Substitutions in a minibinder against an LprI-like domain

The binder covers a mostly helical surface, edged by loops, on the lysozyme inhibitor LprI-like N-terminal domain-containing protein from Yersiniaceae. The surface mixes hydrophobic side chains with polar and acidic ones, and the 69-residue binder faces it with two helices.

Target sequence: MKKLMAVVLICAPFLSNADQSTNATIENLLAQDPSACQGITLDNNYPGLLDCITKLSRNSEKKLADRLIEIRRELTILGDAEYAAAFETAQKSWEIYKANSCAYITTGMDRQGSAYQFQFNFCNASENNRRLDTLKEEPSTS

Starting binder: SLERPAKLLREQLQFVKAVLARMNGVELTFEVEADDEKGTISLSVSTANEKAKAIFEEPHSSVVKSIKR

In silico complex, binder last:
Amino acid sequence: MKKLMAVVLICAPFLSNADQSTNATIENLLAQDPSACQGITLDNNYPGLLDCITKLSRNSEKKLADRLIEIRRELTILGDAEYAAAFETAQKSWEIYKANSCAYITTGMDRQGSAYQFQFNFCNASENNRRLDTLKEEPSTS
Amino acid sequence: SLERPAKLLREQLQFVKAVLARMNGVELTFEVEADDEKGTISLSVSTANEKAKAIFEEPHSSVVKSIKR
């Protein structure tokens, strides 16, 4: 039984909004660390890609750490201890969220496998990049 | 169900596509299809670069191996 073009219409939207968000995340990560994937060629793409995502993840950690230093310096200048303590509580809650979210995404993977290494580092870099965007104008009274 | 591993493969391949476009100027499009009845995930590559096509459609490609590890 063929129901016409219904099958075609159902299959047409294979790329979801999640795929578009994933592409945007990848482009942001690559733009923020242009050297991470340097030297990758068509012939050696996979070993180089694992190294690249690891470097992007480590660079995202460094960028976030540096941003937090800047924010904490500004909060110290403001001298509002309650505001600074609230920031630290929010940041700690985000760190717990990231650890749990990336554990969720990698559930059931072999922790010694390259698929786990890719997905964990991609999750870590992606969450750090989103956090950096969220923190770009903090503290708002600076 | 093979939906989750197929989704993870698609994400990895989106990264591969972006990196090779930036570093080598190679345009690739990947399609991943899961067949729960056969228990298989298949990969199709669309590109004008015949070397890339051969590399990524090889059954023992590094990308395919990474998913099984």

Nothing here is measured in a lab: every structure is computed, and each effect is judged from the modelled interface. Each step makes substitutions in the parent, the best binder so far, and is compared with it.

1. What does L8K + I55R do? In the binder's first helix, L8 rests on target M109 and Q119; in the second, I55 rests on target L42. Prediction: binding is greatly reduced, and the parent stays. The model cannot place this binder with confidence. Two nonpolar contacts now carry charges, a plausible cause, though neither substitution is tested alone.

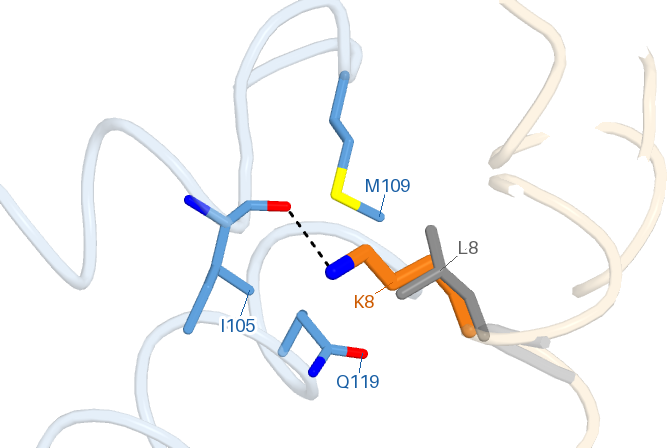
L8K near target I105, M109 and Q119, with the old side chain gray, the new one orange and target residues blue. Throughout, dashed lines are the polar contacts of just the one model drawn; the text counts only contacts that most of the models share.

2. How does L8I + M23L fare? Binder L8 meets target M109 and Q119, while M23, late in the first helix, meets target C37. Prediction: the variant is expected to bind worse and is dropped. Both new side chains keep the same partners, so the contacts do not explain the loss. A subtler difference in shape may matter.

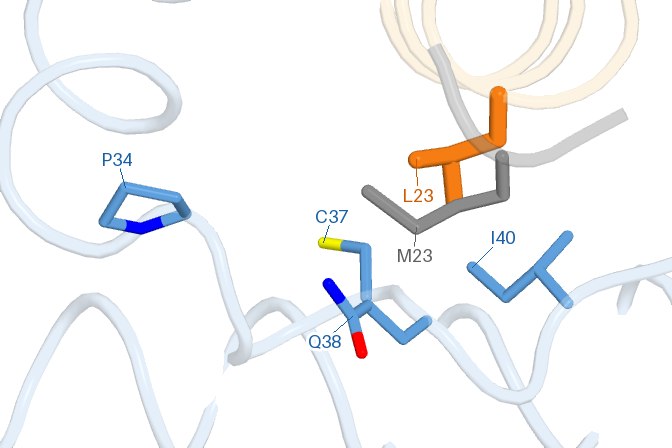
M23L beside target P34, C37, Q38 and I40.

3. What follows from Q14K + F15W in the first helix? Binder Q14 lies against target T22, and F15 sits among target I26, L49, C52, I53, L56 and F118. Prediction: a loss, leaving the parent in place. K14 only grazes the target. W15 adds target L29, L30 and F122 but gives up C52, and binder V19 loses target L49. The larger ring may crowd this hydrophobic pocket, although the lysine could also contribute.

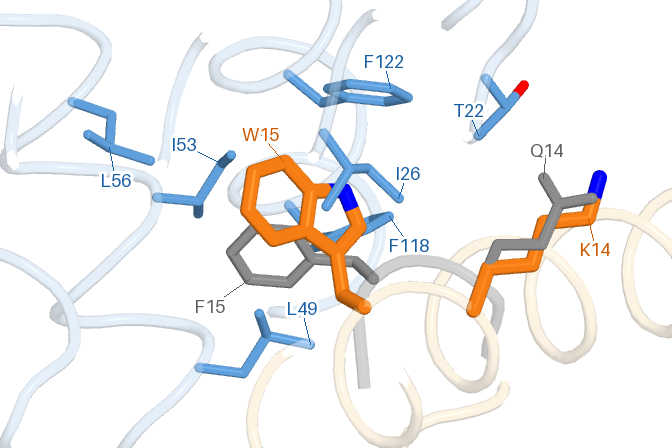
F15W and Q14K with target T22, I26, L49, I53, L56, F118 and F122.

4. What is the effect of L8R + A18F, both in the first helix? Binder L8 lies on target M109 and Q119, and A18 just brushes target I26, E27 and L30. Prediction: the pair is highly damaging and is discarded. No reliable binding arrangement emerges. A charge at position 8 may be unwelcome, or the ring at 18 may lack room.

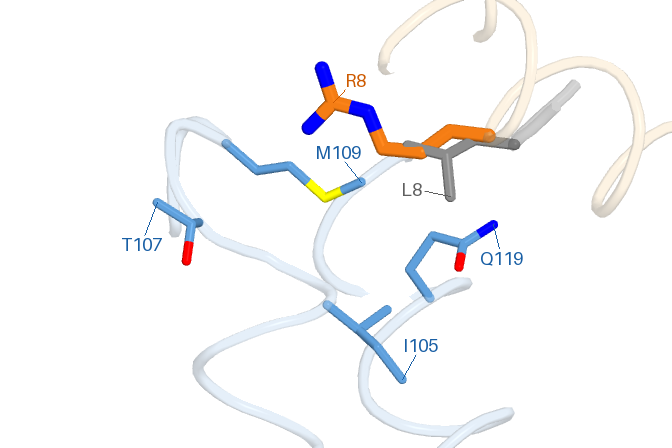
L8R near target I105, T107, M109 and Q119.

5. What happens with R22Y alone? Binder R22, in the first helix, forms a salt bridge with target E27 and leans on target L30. Prediction: the variant binds far worse, so the parent is kept. Its position on the target becomes uncertain. Tyrosine cannot supply the positive charge, and its rigid ring probably fits poorly where a flexible chain lay.

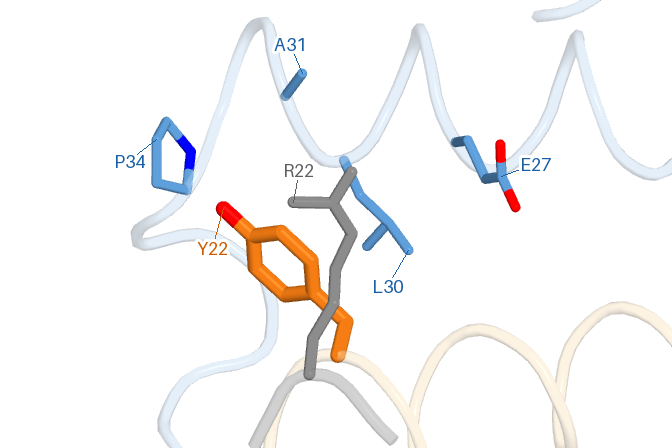
R22Y near target E27, L30, A31 and P34.

6. What does Q14A do? Binder Q14 rests on target T22. Prediction: binding is improved, and this variant becomes the parent. A14 makes only glancing contact with target A18, N23 and I26, while binder E11 now lies against T22. Alanine favors a helix, and its small size may let neighboring residues settle against the target.

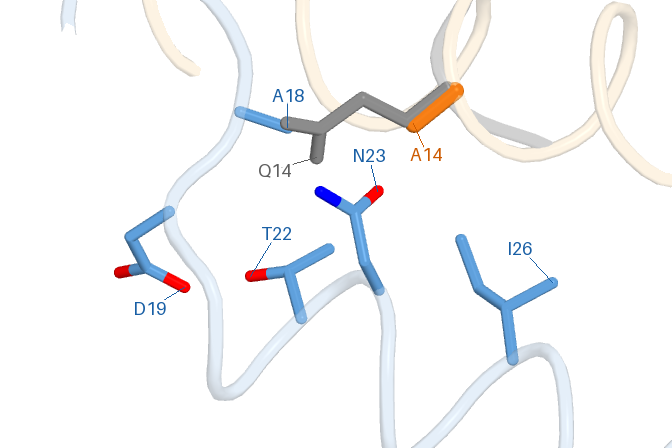
Q14A beside target A18, D19, T22, N23 and I26.

7. How does E31L + F56E compare? E31, on the binder's first strand, grazes target S16; F56, in the second helix, now only grazes target L42 and N45. Prediction: a large loss, and neither substitution is kept. L31 gains contact with S16, but E56 has no stable partner on the target. Binder E11 leaves target T22, and binder K51 loses target L42 and its salt bridge to target D43. These indirect effects suggest that one of the old residues, perhaps F56, supports the binder's own shape.

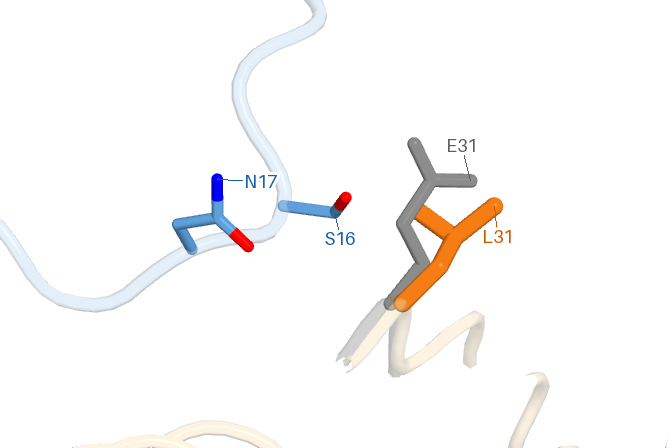
E31L next to target S16 and N17.

8. What comes of K51N? Binder K51, in the second helix, lies along target L42 and pairs with target D43. Prediction: the substitution is damaging, and the parent stands. N51 holds no lasting contact with the target. Being short and neutral, asparagine probably replaces neither lysine's hydrocarbon stem nor its charged tip.

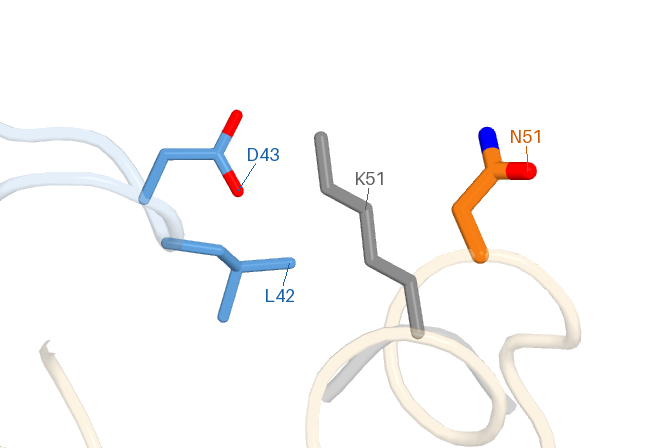
K51N near target L42 and D43.

9. What about R22I? Binder R22 pairs with target E27 and touches target L30. Prediction: binding is sharply reduced, so the variant is set aside. I22 keeps L30, but the salt bridge is gone, and binder K51 slips off target L42. As with tyrosine, the missing charge is a likely cause, and isoleucine's branching may also suit the helix poorly.

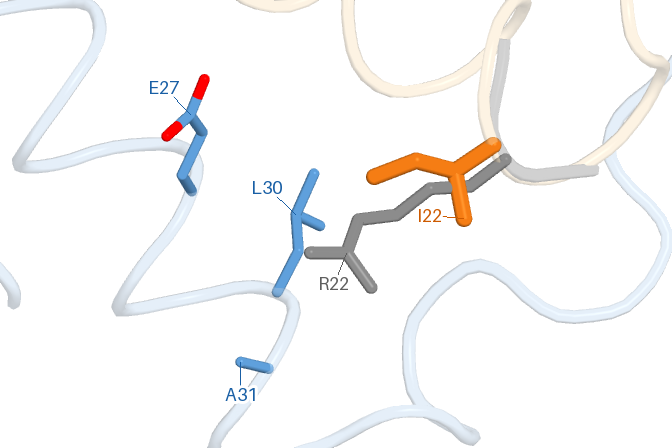
R22I beside target E27, L30 and A31.

10. What does L8S + F30V do? Binder L8 contacts target M109 and Q119, with a backbone hydrogen bond to the latter. Binder F30, on the first strand, skims target N17. Prediction: the variant binds much worse and is not carried forward. The model finds no dependable placement. Shrinking two hydrophobic side chains could weaken the interface, the binder's core or both.

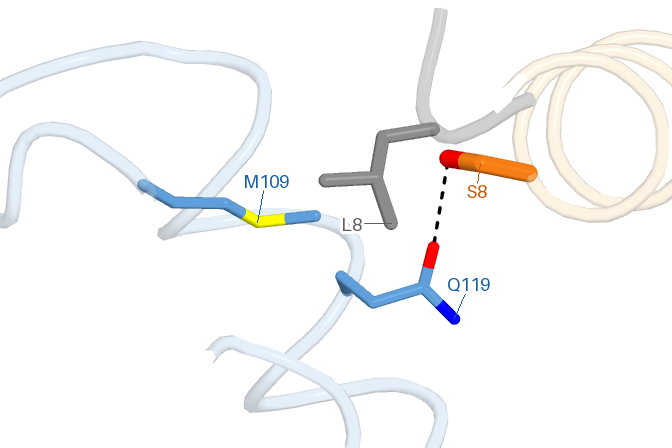
L8S near target M109 and Q119.

11. How does R22M + V63T fare? Binder R22 engages target E27 and L30, and V63, in the second helix, rests on target Y46. Prediction: a loss, with no change of parent. M22 keeps L30 without the salt bridge, and T63 only brushes target N45 and Y46. Either weakened contact could be responsible.

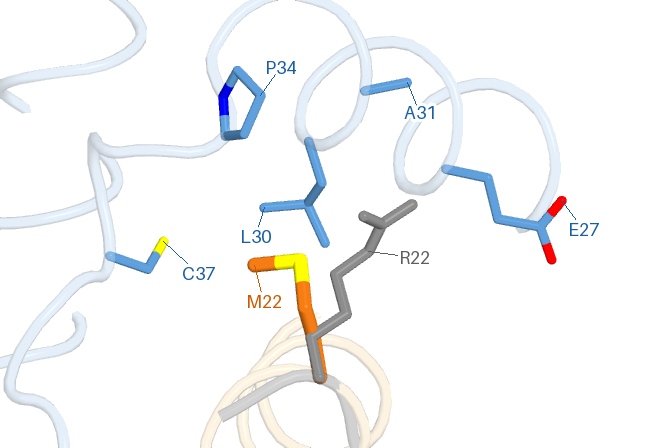
R22M with target E27, L30, A31, P34 and C37.

12. What follows from L20V + R69S? Binder L20, in the first helix, meets target L42; R69, at the binder's tail, grazes target D110. Prediction: binding is reduced, and the pair is dropped. V20 still reaches L42, S69 skims target S114, and binder K51 loses L42. The shorter valine may alter how the binder gathers around that leucine, but the tail's share is unknown.

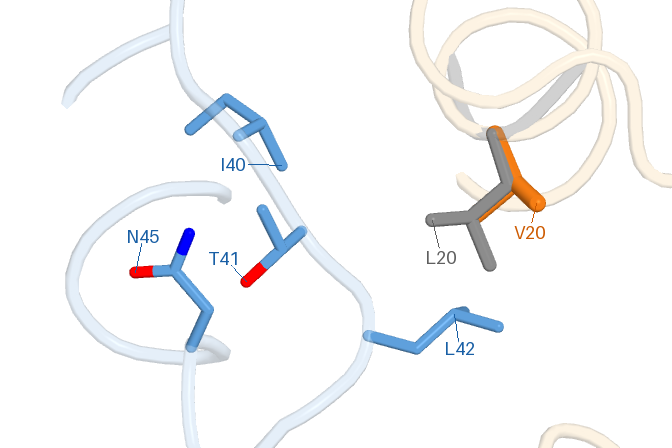
L20V near target I40, T41, L42 and N45.

13. What is the effect of E11K + F15L in the first helix? Binder E11 touches target T22, and F15 fills the pocket around target I26, I53 and F118. Prediction: the pair is tolerated, with binding about unchanged, so the parent remains. K11 keeps T22, adds target F118 and F122, and hydrogen bonds to target Q119. L15 stays in the pocket, trading target L56 for L30. Binder L8 and Q12 gain contacts, while binder V19 loses target L49. Leucine may be adequate here, or gains around K11 may offset a cost.

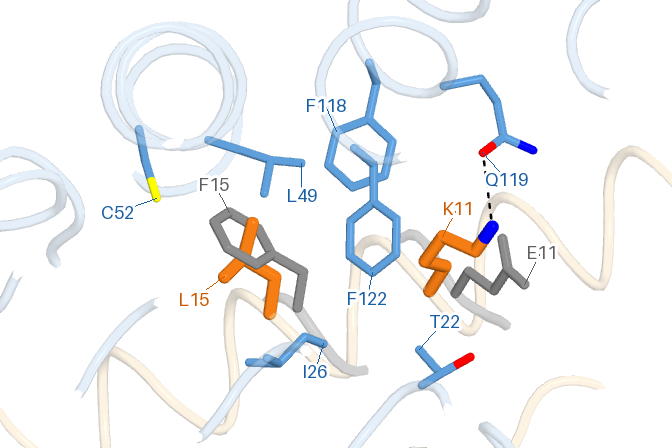
F15L and E11K with target T22, I26, L49, C52, F118, Q119 and F122.

14. What does R22M do by itself? In the parent, binder R22 still meets target E27 and L30. Prediction: the variant binds worse and is discarded. M22 retains only L30, so this substitution could account for the loss in step 11. All three neutral replacements fare worse, which points to the salt bridge. Methionine costs least, perhaps because it mimics arginine's flexible stem.

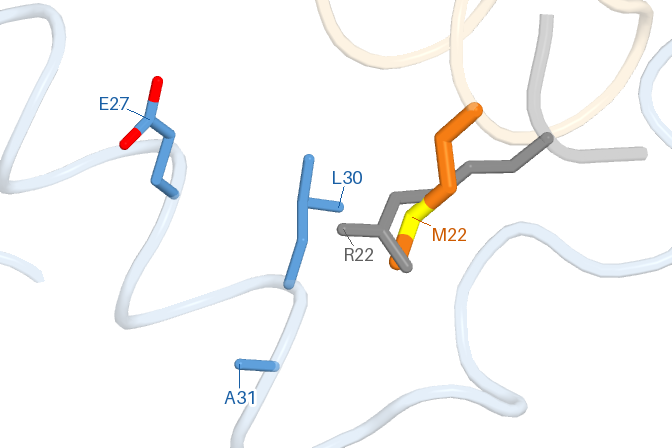
R22M beside target E27, L30 and A31.

15. How does V16T + P59V compare? Binder V16, in the first helix, rests on target L49; P59, in the second, has no stable target contact. Prediction: a gain, and both substitutions pass into the new parent. T16 keeps L49, and V59 reaches target Y46. Binder E11 and Q12 gain hydrogen bonds to target Q119, and Q12 another to the backbone of target A115. Binder A52 leaves target L42, and binder S66 leaves Y46. Removing proline may steady the second helix, but the credit cannot be divided.

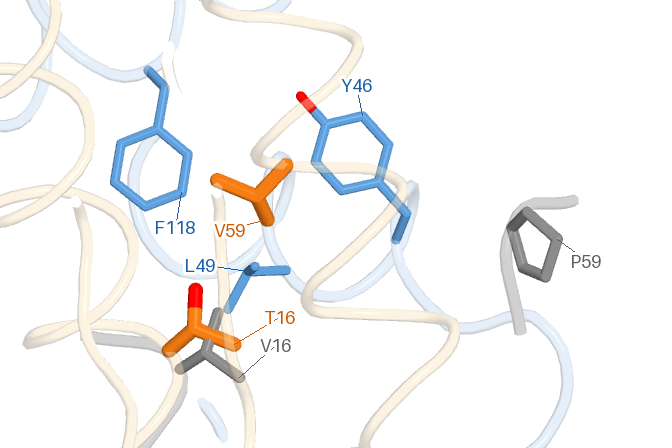
V16T and P59V with target Y46, L49 and F118.

16. What happens with P5F + M23E, at opposite ends of the first helix? Binder P5 makes no lasting target contact, and M23 touches target C37. Prediction: the pair is advantageous, and the variant becomes the parent. F5 lies on target G108 and M109. E23 keeps C37, adds target Q38 and hydrogen bonds to the backbone of target G39. Binder E11, V63 and S66 gain contacts with target F122, A115 and M109 respectively, though a few others go, including binder R4's bond to the backbone of target I105. Each new side chain engages a target loop, so either or both may help.

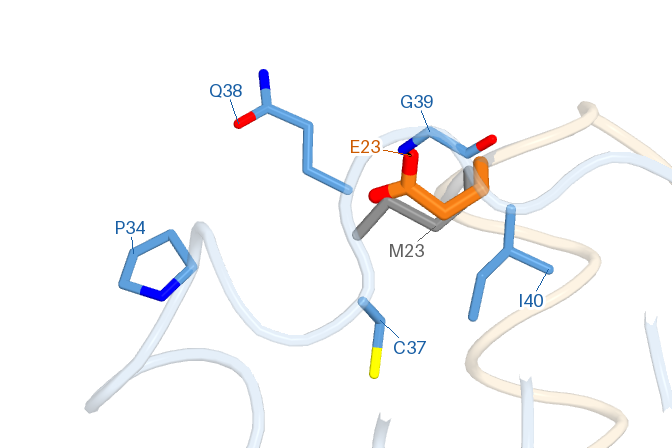
M23E beside target P34, C37, Q38, G39 and I40.

17. What does Q12W + I67N do? Binder Q12, in the first helix, lies on target F118 and hydrogen bonds to target Q119 and the A115 backbone. I67, in the binder's tail, grazes target G108. Prediction: binding is reduced, and the parent is retained. W12 touches target Y46, L50, S114, A115 and F118 but loses both hydrogen bonds, and N67 has no stable partner. Binder F5, V19 and V63 each lose a contact. Added bulk probably cannot replace well-placed polar bonds, although I67N may share the cost.

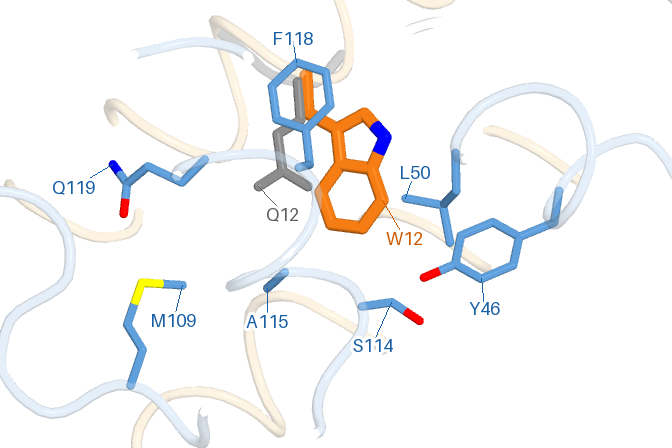
Q12W among target Y46, L50, M109, S114, A115, F118 and Q119.

The best design comes from step 16 and carries P5F + Q14A + V16T + M23E + P59V. It is predicted to bind far better than the starting binder, with a confidently modelled interface.

Final binder: SLERFAKLLREQLAFTKAVLARENGVELTFEVEADDEKGTISLSVSTANEKAKAIFEEVHSSVVKSIKR

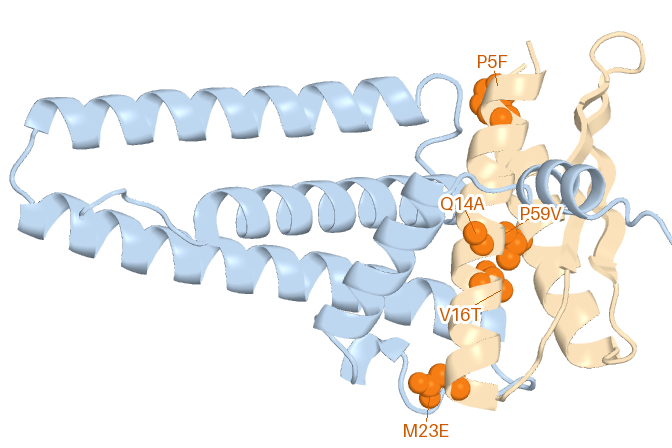
The whole final complex, with the target pale blue, the binder pale orange and side chains that differ from the start as orange spheres.

For this target, the predictions favor a hydrophobic center on the binder's first helix. F15 occupies the pocket of target I26, C52, I53, L56 and F118, and V19 covers target L30, C37, I40 and L49. Leucine at 15 is tolerated alongside E11K. Leucine is the safest choice at binder positions 8 and 20, though replacements there are tested only in pairs. Around this center, the clearest preferences are positive charges: binder R22 for target E27, and binder K51 for target D43. Binder Q12 supplies hydrogen bonds, and alanine is favored over glutamine at 14.

The predictions also favor two pairs of binder residues: T16 with V59, which meet target L49 and Y46, and F5 with E23, which reach the target loops around M109 and G39. They argue against removing the charge at 22 or 51. More tentatively, since these come with other substitutions, they discourage charged or small polar residues at 8, tryptophan at 12 or 15, and replacing the binder's F30 or F56 just because it makes little contact with the target.